Q: The target is a DUF2059 domain-containing protein from Magnetospirillum gryphiswaldense: MLLRAITIVALAWISWATPALADTKSDKIRALIRETGTEAAIRDSMTQMTGNIIPMIRQSLKDAPPALVAMVEEELNAGFRNAIGDFIASTIPLYSDTFSEGEIDDMRTFYGTPTGQKMAAQQGPLLQRSMSAGAVIGRRVAQEAMEKAMQRYQATQPPK

The starting design is a minibinder: SKEEMESIKKQLKEVVTIVVMALFGLFSNVAAFYFGLPGPTPESYQEALDAIEETEEEIDKLP

In silico complex, binder last:
């Protein structure tokens, strides 16, 4: 059942990306995804996500039989490994519809340059730092808004 | 027991929410950052919520 939930999410991303046959353009797009460092970044992010959510999953299952918990974790880990390939497969037709084969070739040529290689190596770390900065900003916005809203609400209340 | 099975189903439903939202967040961010696709939209967020609800209904059917 949990594998069906993971499969449903992955299939929702793939359902409109069903290729009839692989072709040269699709193979170039797969190569581009590897050359940009995107596949490596997805794998690293999946590892971090898994490590972050396993404690939450164990807490949610704290009253479940230990054998069931072990089976859930095994099936989720297998599903997560498969989800990466499914996600990449779902993006190929999106790129194919957006860019010409020549434009794909141009991107691959760029990522073959020293600057392109540095960009491919740094995209994962840049994504992580961007997400961390977003979390810091989001926490600050939430804290300030809640504090100000509570102060305003209390000022509208009759003295106790 | 029947009470124990209902408790297990409730716990599995919590795990479903954690997993669906984690994968939705991860793949939405990758899509936006690496592929230039739109990030989470009201429509895609609703699809994730619908997937959770559908999966919870299937969990309820478990023996």
């Amino acid at each position: 059942m949990l594998l069906r939930a993971i499969t449903i999410v992955a299939l929702a991303w793939i359902s409109w990306a069903t290729p009839a046959l692989a072709d040269t353009k699709s193979d170039k797009i797969r190569a581009l995804i590897r050359e940009t460092g995107t596949e490596a970044a997805i794998r690293d992010s999946m590892t971090q996500m898994t490590g972050n959510i396993i404690p939450m999953i164990r807490q949610s299952l704290k009253d479940a039989p230990p054998a069931l918990v072990a089976m859930v974790e095994e099936e989720l880990n297998a599903g997560f490994r498969n989800a990466i390939g499914d996600f990449i497969a779902s993006t190929i037709p999106l790129y194919s519809d957006t860019f010409s084969e020549g434009e794909i070739d141009d991107m691959r040529t760029f990522y073959g340059t020293p600057t392109g290689q540095k960009m491919a190596a740094q995209q994962g770390p840049l994504l992580q730092r961007s997400m961390s900065a977003g979390a810091v900003i989001g926490r600050r916005v939430a804290q300030e808004a809640m504090e100000k809203a509570m102060q305003r609400y209390q000022a509208t209340q009759p003295p106790k | 027991s029947k009470e124990e099975m209902e408790s297990i189903k409730k716990q599995l439903k919590e795990v479903v929410t954690i997993v669906v939202m984690a994968l939705f967040g991860l793949f939405s961010n990758v899509a936006a950052f690496y592929f230039g696709l739109p990030g989470p939209t009201p429509e895609s967020y609703q699809e994730a919520l619908d997937a959770i609800e559908e999966t919870e209904e299937e969990i309820d059917k478990l023996p």

Where do they meet?

A: The binder's first helix lies along a largely helical, hydrophobic surface of the target, from Leu61 and Pro65 past Met46 and Phe87 to Tyr95 and Gln123. All structures and changes in binding here are computed, not measured.

Q: Tell me whether Phe33Asn/Phe35Leu affects binding.

A: It seems to: predicted binding improves, and both swaps stay. At the end of the first helix, Asn33 keeps only the target's Leu127 from the old ring's partners. Leu35 loses the target's Ile33 but retains Thr38, Phe87, Thr91 and Tyr95, adding a backbone hydrogen bond to Tyr95. Leucine may fit more easily, though neither swap is isolated.

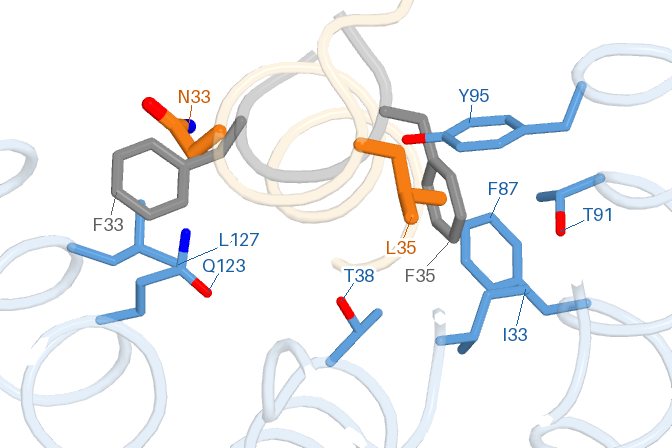
Phe33Asn/Phe35Leu near the target's Phe87, Tyr95 and Leu127, with old side chains gray, new ones orange and target residues blue. These views use one predicted model apiece and draw its polar contacts as dashes; the description keeps to bonds found in a majority of the models.

Q: Will Val30Ile/Glu58Lys let the binder engage the target more strongly?

A: Yes, more strongly in the model, and both carry forward. Ile30 keeps valine's contacts with the target's Ile42 and Phe87 and also reaches Ala41, plausibly filling spare room. Position 58, on the second helix, has no lasting contact either way, but could still contribute.

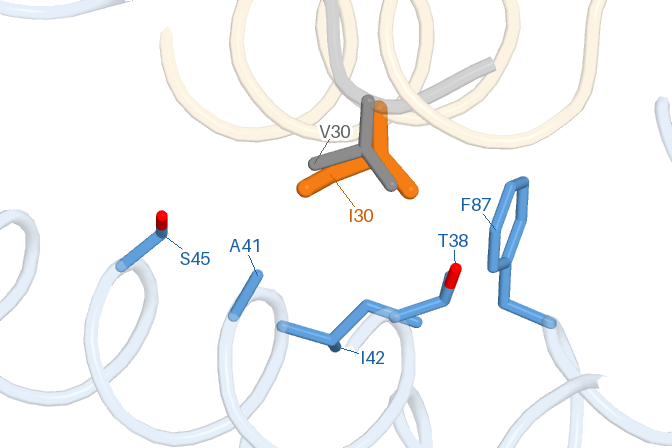
Val30Ile beside the target's Ala41, Ile42 and Phe87.

Q: Is the Tyr34Glu/Leu35Lys variant a stronger binder?

A: No, it's predicted to be much weaker than the best design so far. Tyr34 rests on the target's Thr38, Ala41 and Gln123, and Leu35 sits against Phe87 and Tyr95. Their charged replacements only graze the surface, probably because burying charge here is costly.

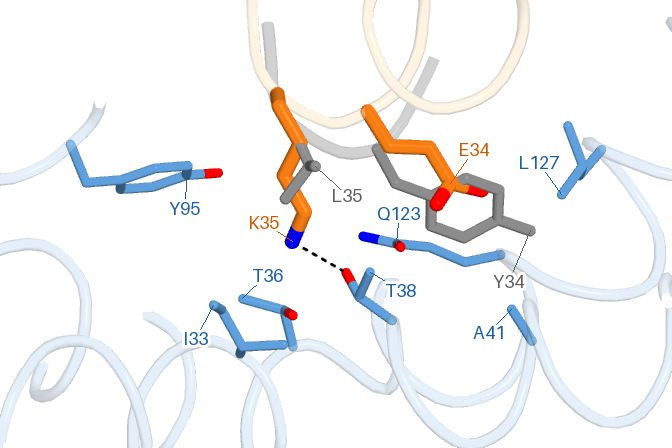
Tyr34Glu/Leu35Lys near the target's Thr38, Tyr95 and Gln123.

Q: Is binding worse or better with Ala22Ser/Pro40Ala?

A: Better, by prediction, so both are kept. Ser22, midway along the first helix, touches the target's Met49 and Ile53 just as alanine does. Loop position 40 has no steady partner before or after. The contacts don't explain the gain.

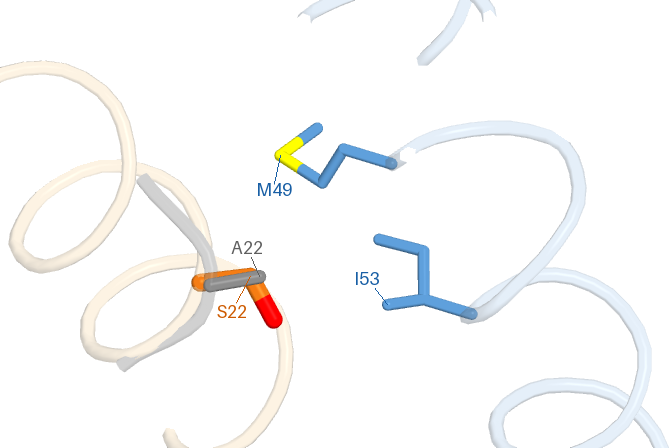
Ala22Ser beside the target's Met49 and Ile53.

Q: What's the binding outcome of Leu23Phe/Leu35Ser?

A: A large predicted reduction. Phe23 keeps the target's Met46, Met49 and Phe80 and adds Ala83, but the binder's Val19 and Phe27 each lose a partner, suggesting crowding. Little Ser35 holds only Tyr95, giving up leucine's contacts with Thr38, Phe87 and Thr91.

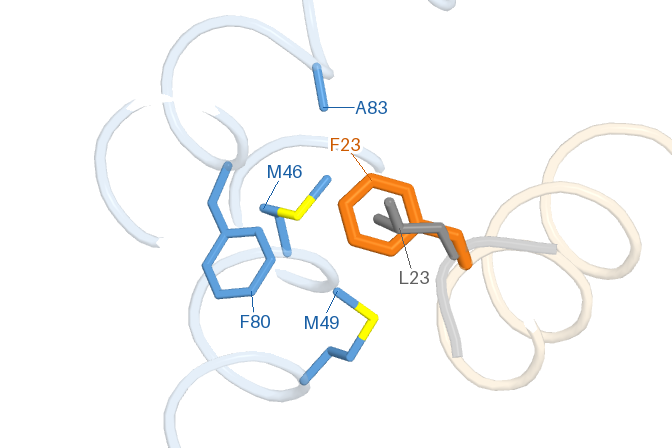
Leu23Phe among the target's Met46, Met49, Phe80 and Ala83.

Q: Explain what Val15Phe/Phe27Tyr does to binding.

A: It severely impairs predicted binding. Val15 normally nestles against the target's Ile57 and Leu61, and Phe27 against Met46, Ala83 and Phe87. The variant can't be placed reliably, so its contacts are unknown. Extra bulk or a buried hydroxyl might be responsible.

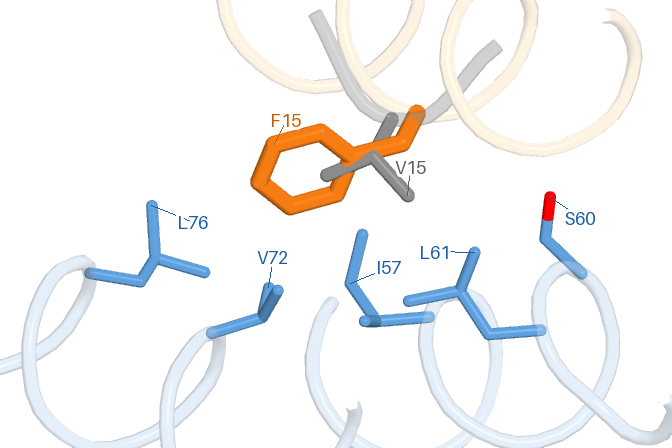
Val15Phe near the target's Ile57 and Leu61.

Q: Does Leu23Glu/Leu35Phe affect binding?

A: It seems to: modelled binding weakens sharply. Glu23 loses the target's Met46 and Met49, keeping only Phe80. Phe35 retains leucine's packing partners and adds Ile42, though the backbone hydrogen bond goes. Since the starting design accommodates Phe35, the charge at 23 is the likelier cause.

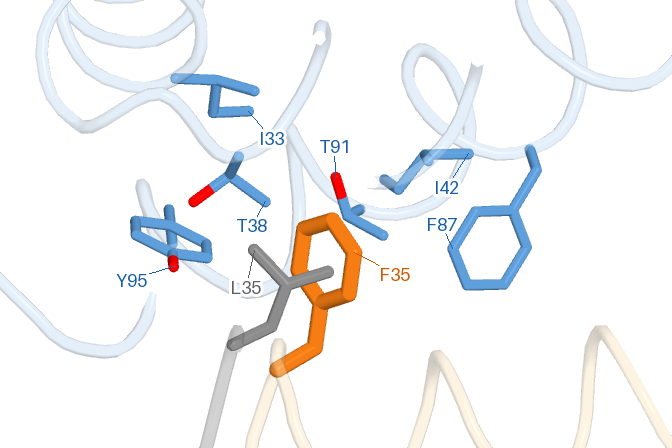
Leu35Phe beside the target's Thr38, Ile42, Phe87 and Tyr95.

Q: Will Asn33Phe/Tyr34Phe make the binder hold more strongly?

A: No, about as strongly in the prediction, and neither is adopted. Phe33 still touches the target's Leu127, with a backbone hydrogen bond to Gln123. Phe34 keeps tyrosine's partners and adds Gly37 and Leu127, so the hydroxyl looks dispensable.

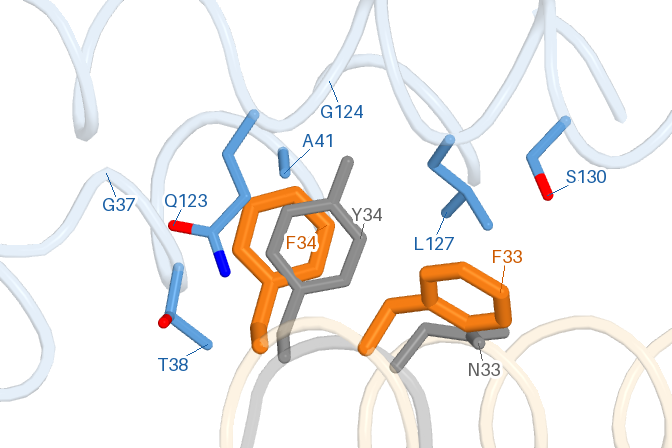
Asn33Phe/Tyr34Phe near the target's Thr38, Gln123 and Leu127.

Q: Is Phe24His/Leu37Gly a stronger binder?

A: No, it's expected to bind about as well, and the best design so far stands. Neither residue at 24 stays in touch with the target. Gly37, in the loop, gives up leucine's contacts with the target's Leu94 and Tyr95, which suggests they matter little.

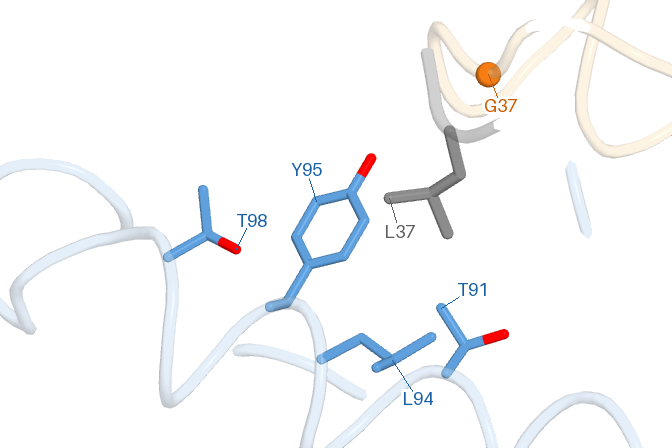
Leu37Gly near the target's Leu94 and Tyr95.

Q: Is binding worse or better with Tyr34Trp/Leu35Glu?

A: Far worse, as computed. The larger Trp34 trades the target's Thr38 and Ala41 for Leu127. Glu35 loses Thr38, Phe87 and the backbone hydrogen bond to Tyr95. As with lysine and serine, a polar side chain seems ill suited to this hydrophobic spot.

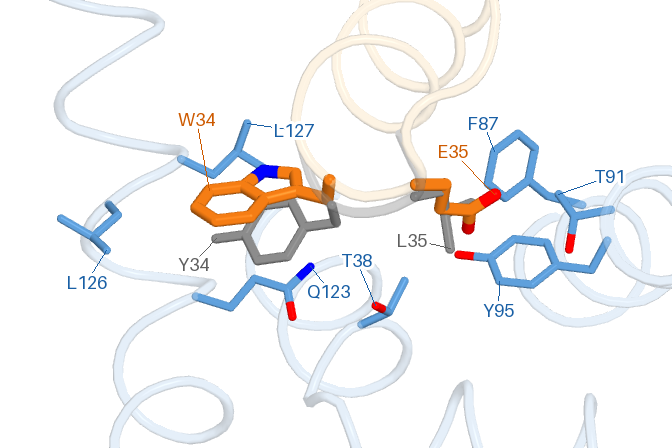
Tyr34Trp/Leu35Glu near the target's Thr38, Tyr95 and Leu127.

Q: What's the outcome of Gln11Arg/Leu12Gly?

A: A predicted reduction in binding. Early in the first helix, Gln11 hydrogen-bonds to the backbone of the target's Asp63 and Ala64, whereas Arg11 merely rests on Ser60. Position 12 hardly meets the target either way, but glycine may loosen the helix.

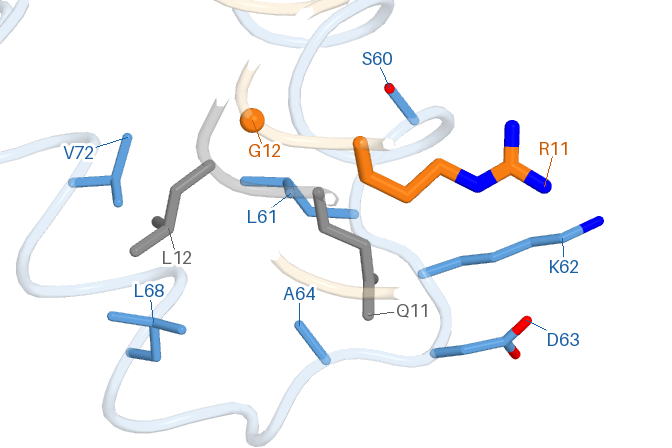
Gln11Arg/Leu12Gly near the target's Ser60, Leu61, Asp63 and Ala64.

Q: Explain what Val15Tyr/Phe27Trp does.

A: It greatly impairs modelled binding. Tyr15 leaves the target's Leu61 and reaches Ile6, Val72 and Leu76. Trp27 leaves Met46 and Ala83 for Thr91 and Leu94, and the binder's Gln11 loses its bonds to the loop backbone. The larger side chains appear to disturb the helix's seating.

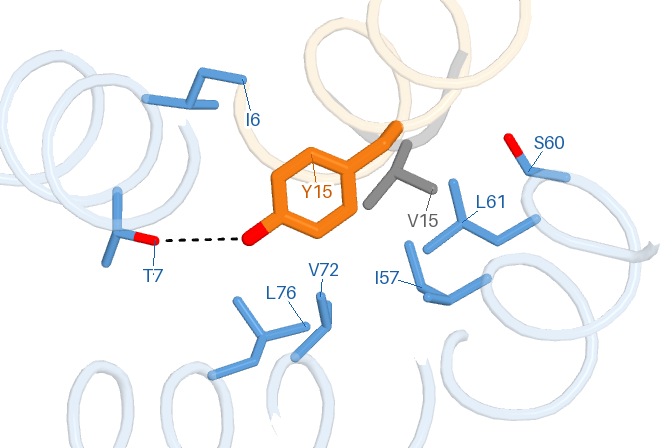
Val15Tyr among the target's Ile6, Ile57, Val72 and Leu76.

Q: Tell me whether Phe24His/Glu57Lys affects binding.

A: It seems to: predicted binding improves, and both swaps are retained. Neither position steadily touches the target, before or after, though the binder's Gln11 gains a hydrogen bond to the backbone of the target's Lys62. His24 also appears in a neutral variant, hinting at Lys57 on the second helix, but the cause is unclear.

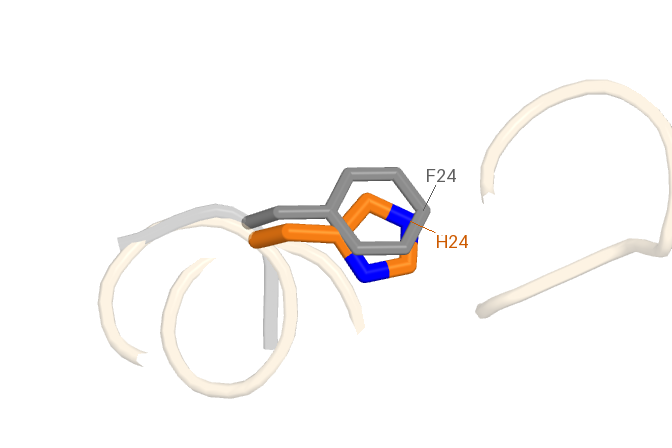
Phe24His, with no target residue close enough to draw.

Q: Will Phe27Asp/Ile30Thr let the binder engage more strongly?

A: No, far less strongly in the model. Asp27 loses the target's Met46 and Ala83, Thr30 loses Ala41 and Phe87, and the binder shifts position. These smaller, polar side chains probably leave the hydrophobic center poorly covered.

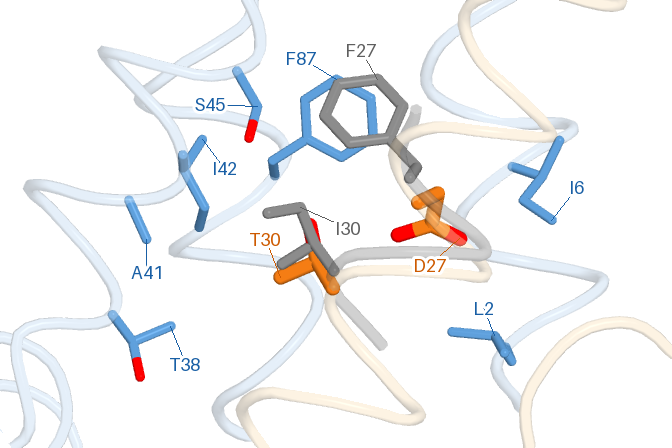
Phe27Asp/Ile30Thr near the target's Ala41, Ile42 and Phe87.

Q: Is the Glu14Ala/Ile30Phe variant stronger?

A: No, it's a weaker binder by prediction. Ala14 can't make glutamate's hydrogen bond to the target's Ser60. Phe30 keeps isoleucine's partners and adds Ser45, so either the ring fits less comfortably or the lost bond outweighs any benefit.

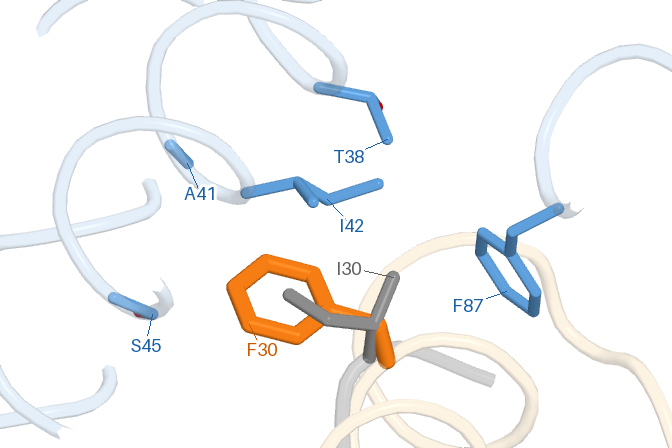
Ile30Phe beside the target's Ala41, Ile42, Ser45 and Phe87.

Q: Is binding worse or better with Leu26Tyr/Phe27Leu?

A: Worse, in the prediction. Tyr26 gives up the target's Met46, touches Gln48 and hydrogen-bonds to Asn52. Leu27 keeps only Phe87. Both thus lose Met46, which the new polar bond apparently can't make up for.

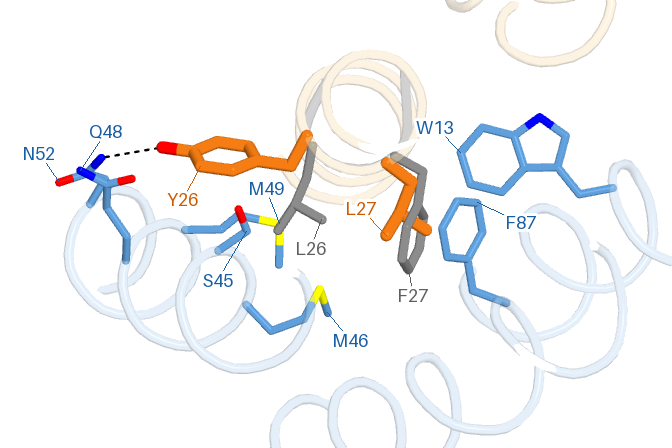
Leu26Tyr/Phe27Leu near the target's Met46, Gln48, Asn52 and Phe87.

Q: What's the binding outcome of Leu26Thr/Ile30Trp?

A: A steep computed reduction. Thr26 only brushes the target's Ser45, Met46 and Met49, which leucine covers. Trp30 keeps Ile42 and Phe87 but loses Ala41. One side chain may be too short and the other too bulky.

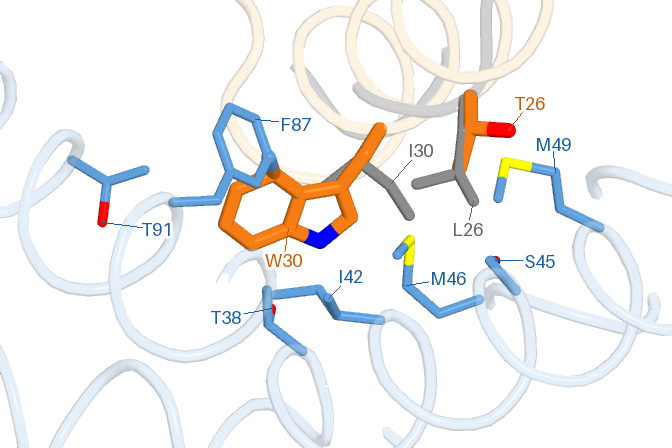
Leu26Thr/Ile30Trp near the target's Ile42, Met46, Met49 and Phe87.

Q: Explain what Ser22Val/Leu26Tyr does to binding.

A: It strongly impairs predicted binding. Val22 still touches the target's Met49 and Ile53, and Tyr26 keeps leucine's partners while hydrogen-bonding to Ser45 and the Ile42 backbone. Farther along, however, the binder's Glu14, Ile18 and Val19 each lose a contact, as though added bulk pries the helix away.

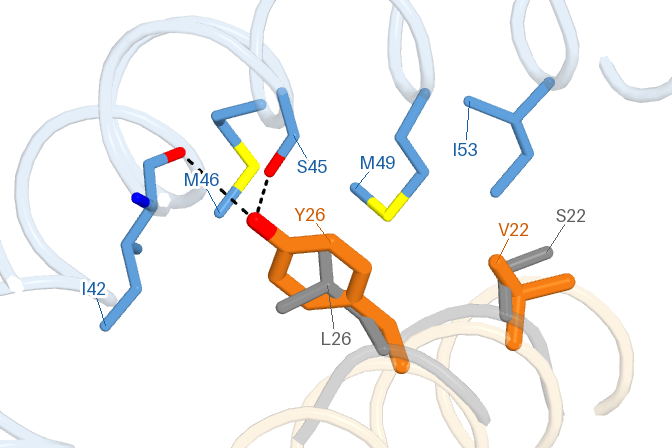
Ser22Val/Leu26Tyr beside the target's Ser45, Met46, Met49 and Ile53.

Q: Which design comes out best overall?

A: The one carrying Ala22Ser/Phe24His/Val30Ile/Phe33Asn/Phe35Leu/Pro40Ala/Glu57Lys/Glu58Lys. It is predicted to bind far better than the start, with a confidently modelled interface. Its sequence is: SKEEMESIKKQLKEVVTIVVMSLHGLFSNIAANYLGLPGATPESYQEALDAIEETEKKIDKLP

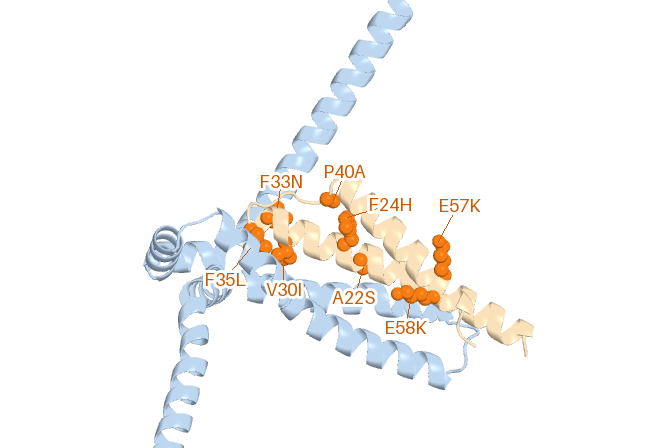
The final complex, with the target pale blue, the binder pale orange and side chains that differ from the start as orange spheres.

Q: What does this target want from a binder?

A: The predictions favor a helix with a snug hydrophobic face: Val15, Ile18 and Val19 toward the target's Ile57, Leu61 and Phe80; Leu23, Leu26 and Phe27 around its Met46; Ile30 against its Ile42 and Phe87; and Leu35 beside its Tyr95. They also favor a small residue at 22, tyrosine or phenylalanine at 34, and Gln11 and Glu14 hydrogen-bonding to the target's Ser60 to Ala64 stretch. Positions 33 and 37 look more tolerant.

They argue against charge at 23, 27, 34 or 35, small polar residues at 26, 30 or 35, and bulkier side chains at 15, 23, 26, 27 or 30, even when these add contacts. Because the swaps come in pairs, each single-position preference remains an inference.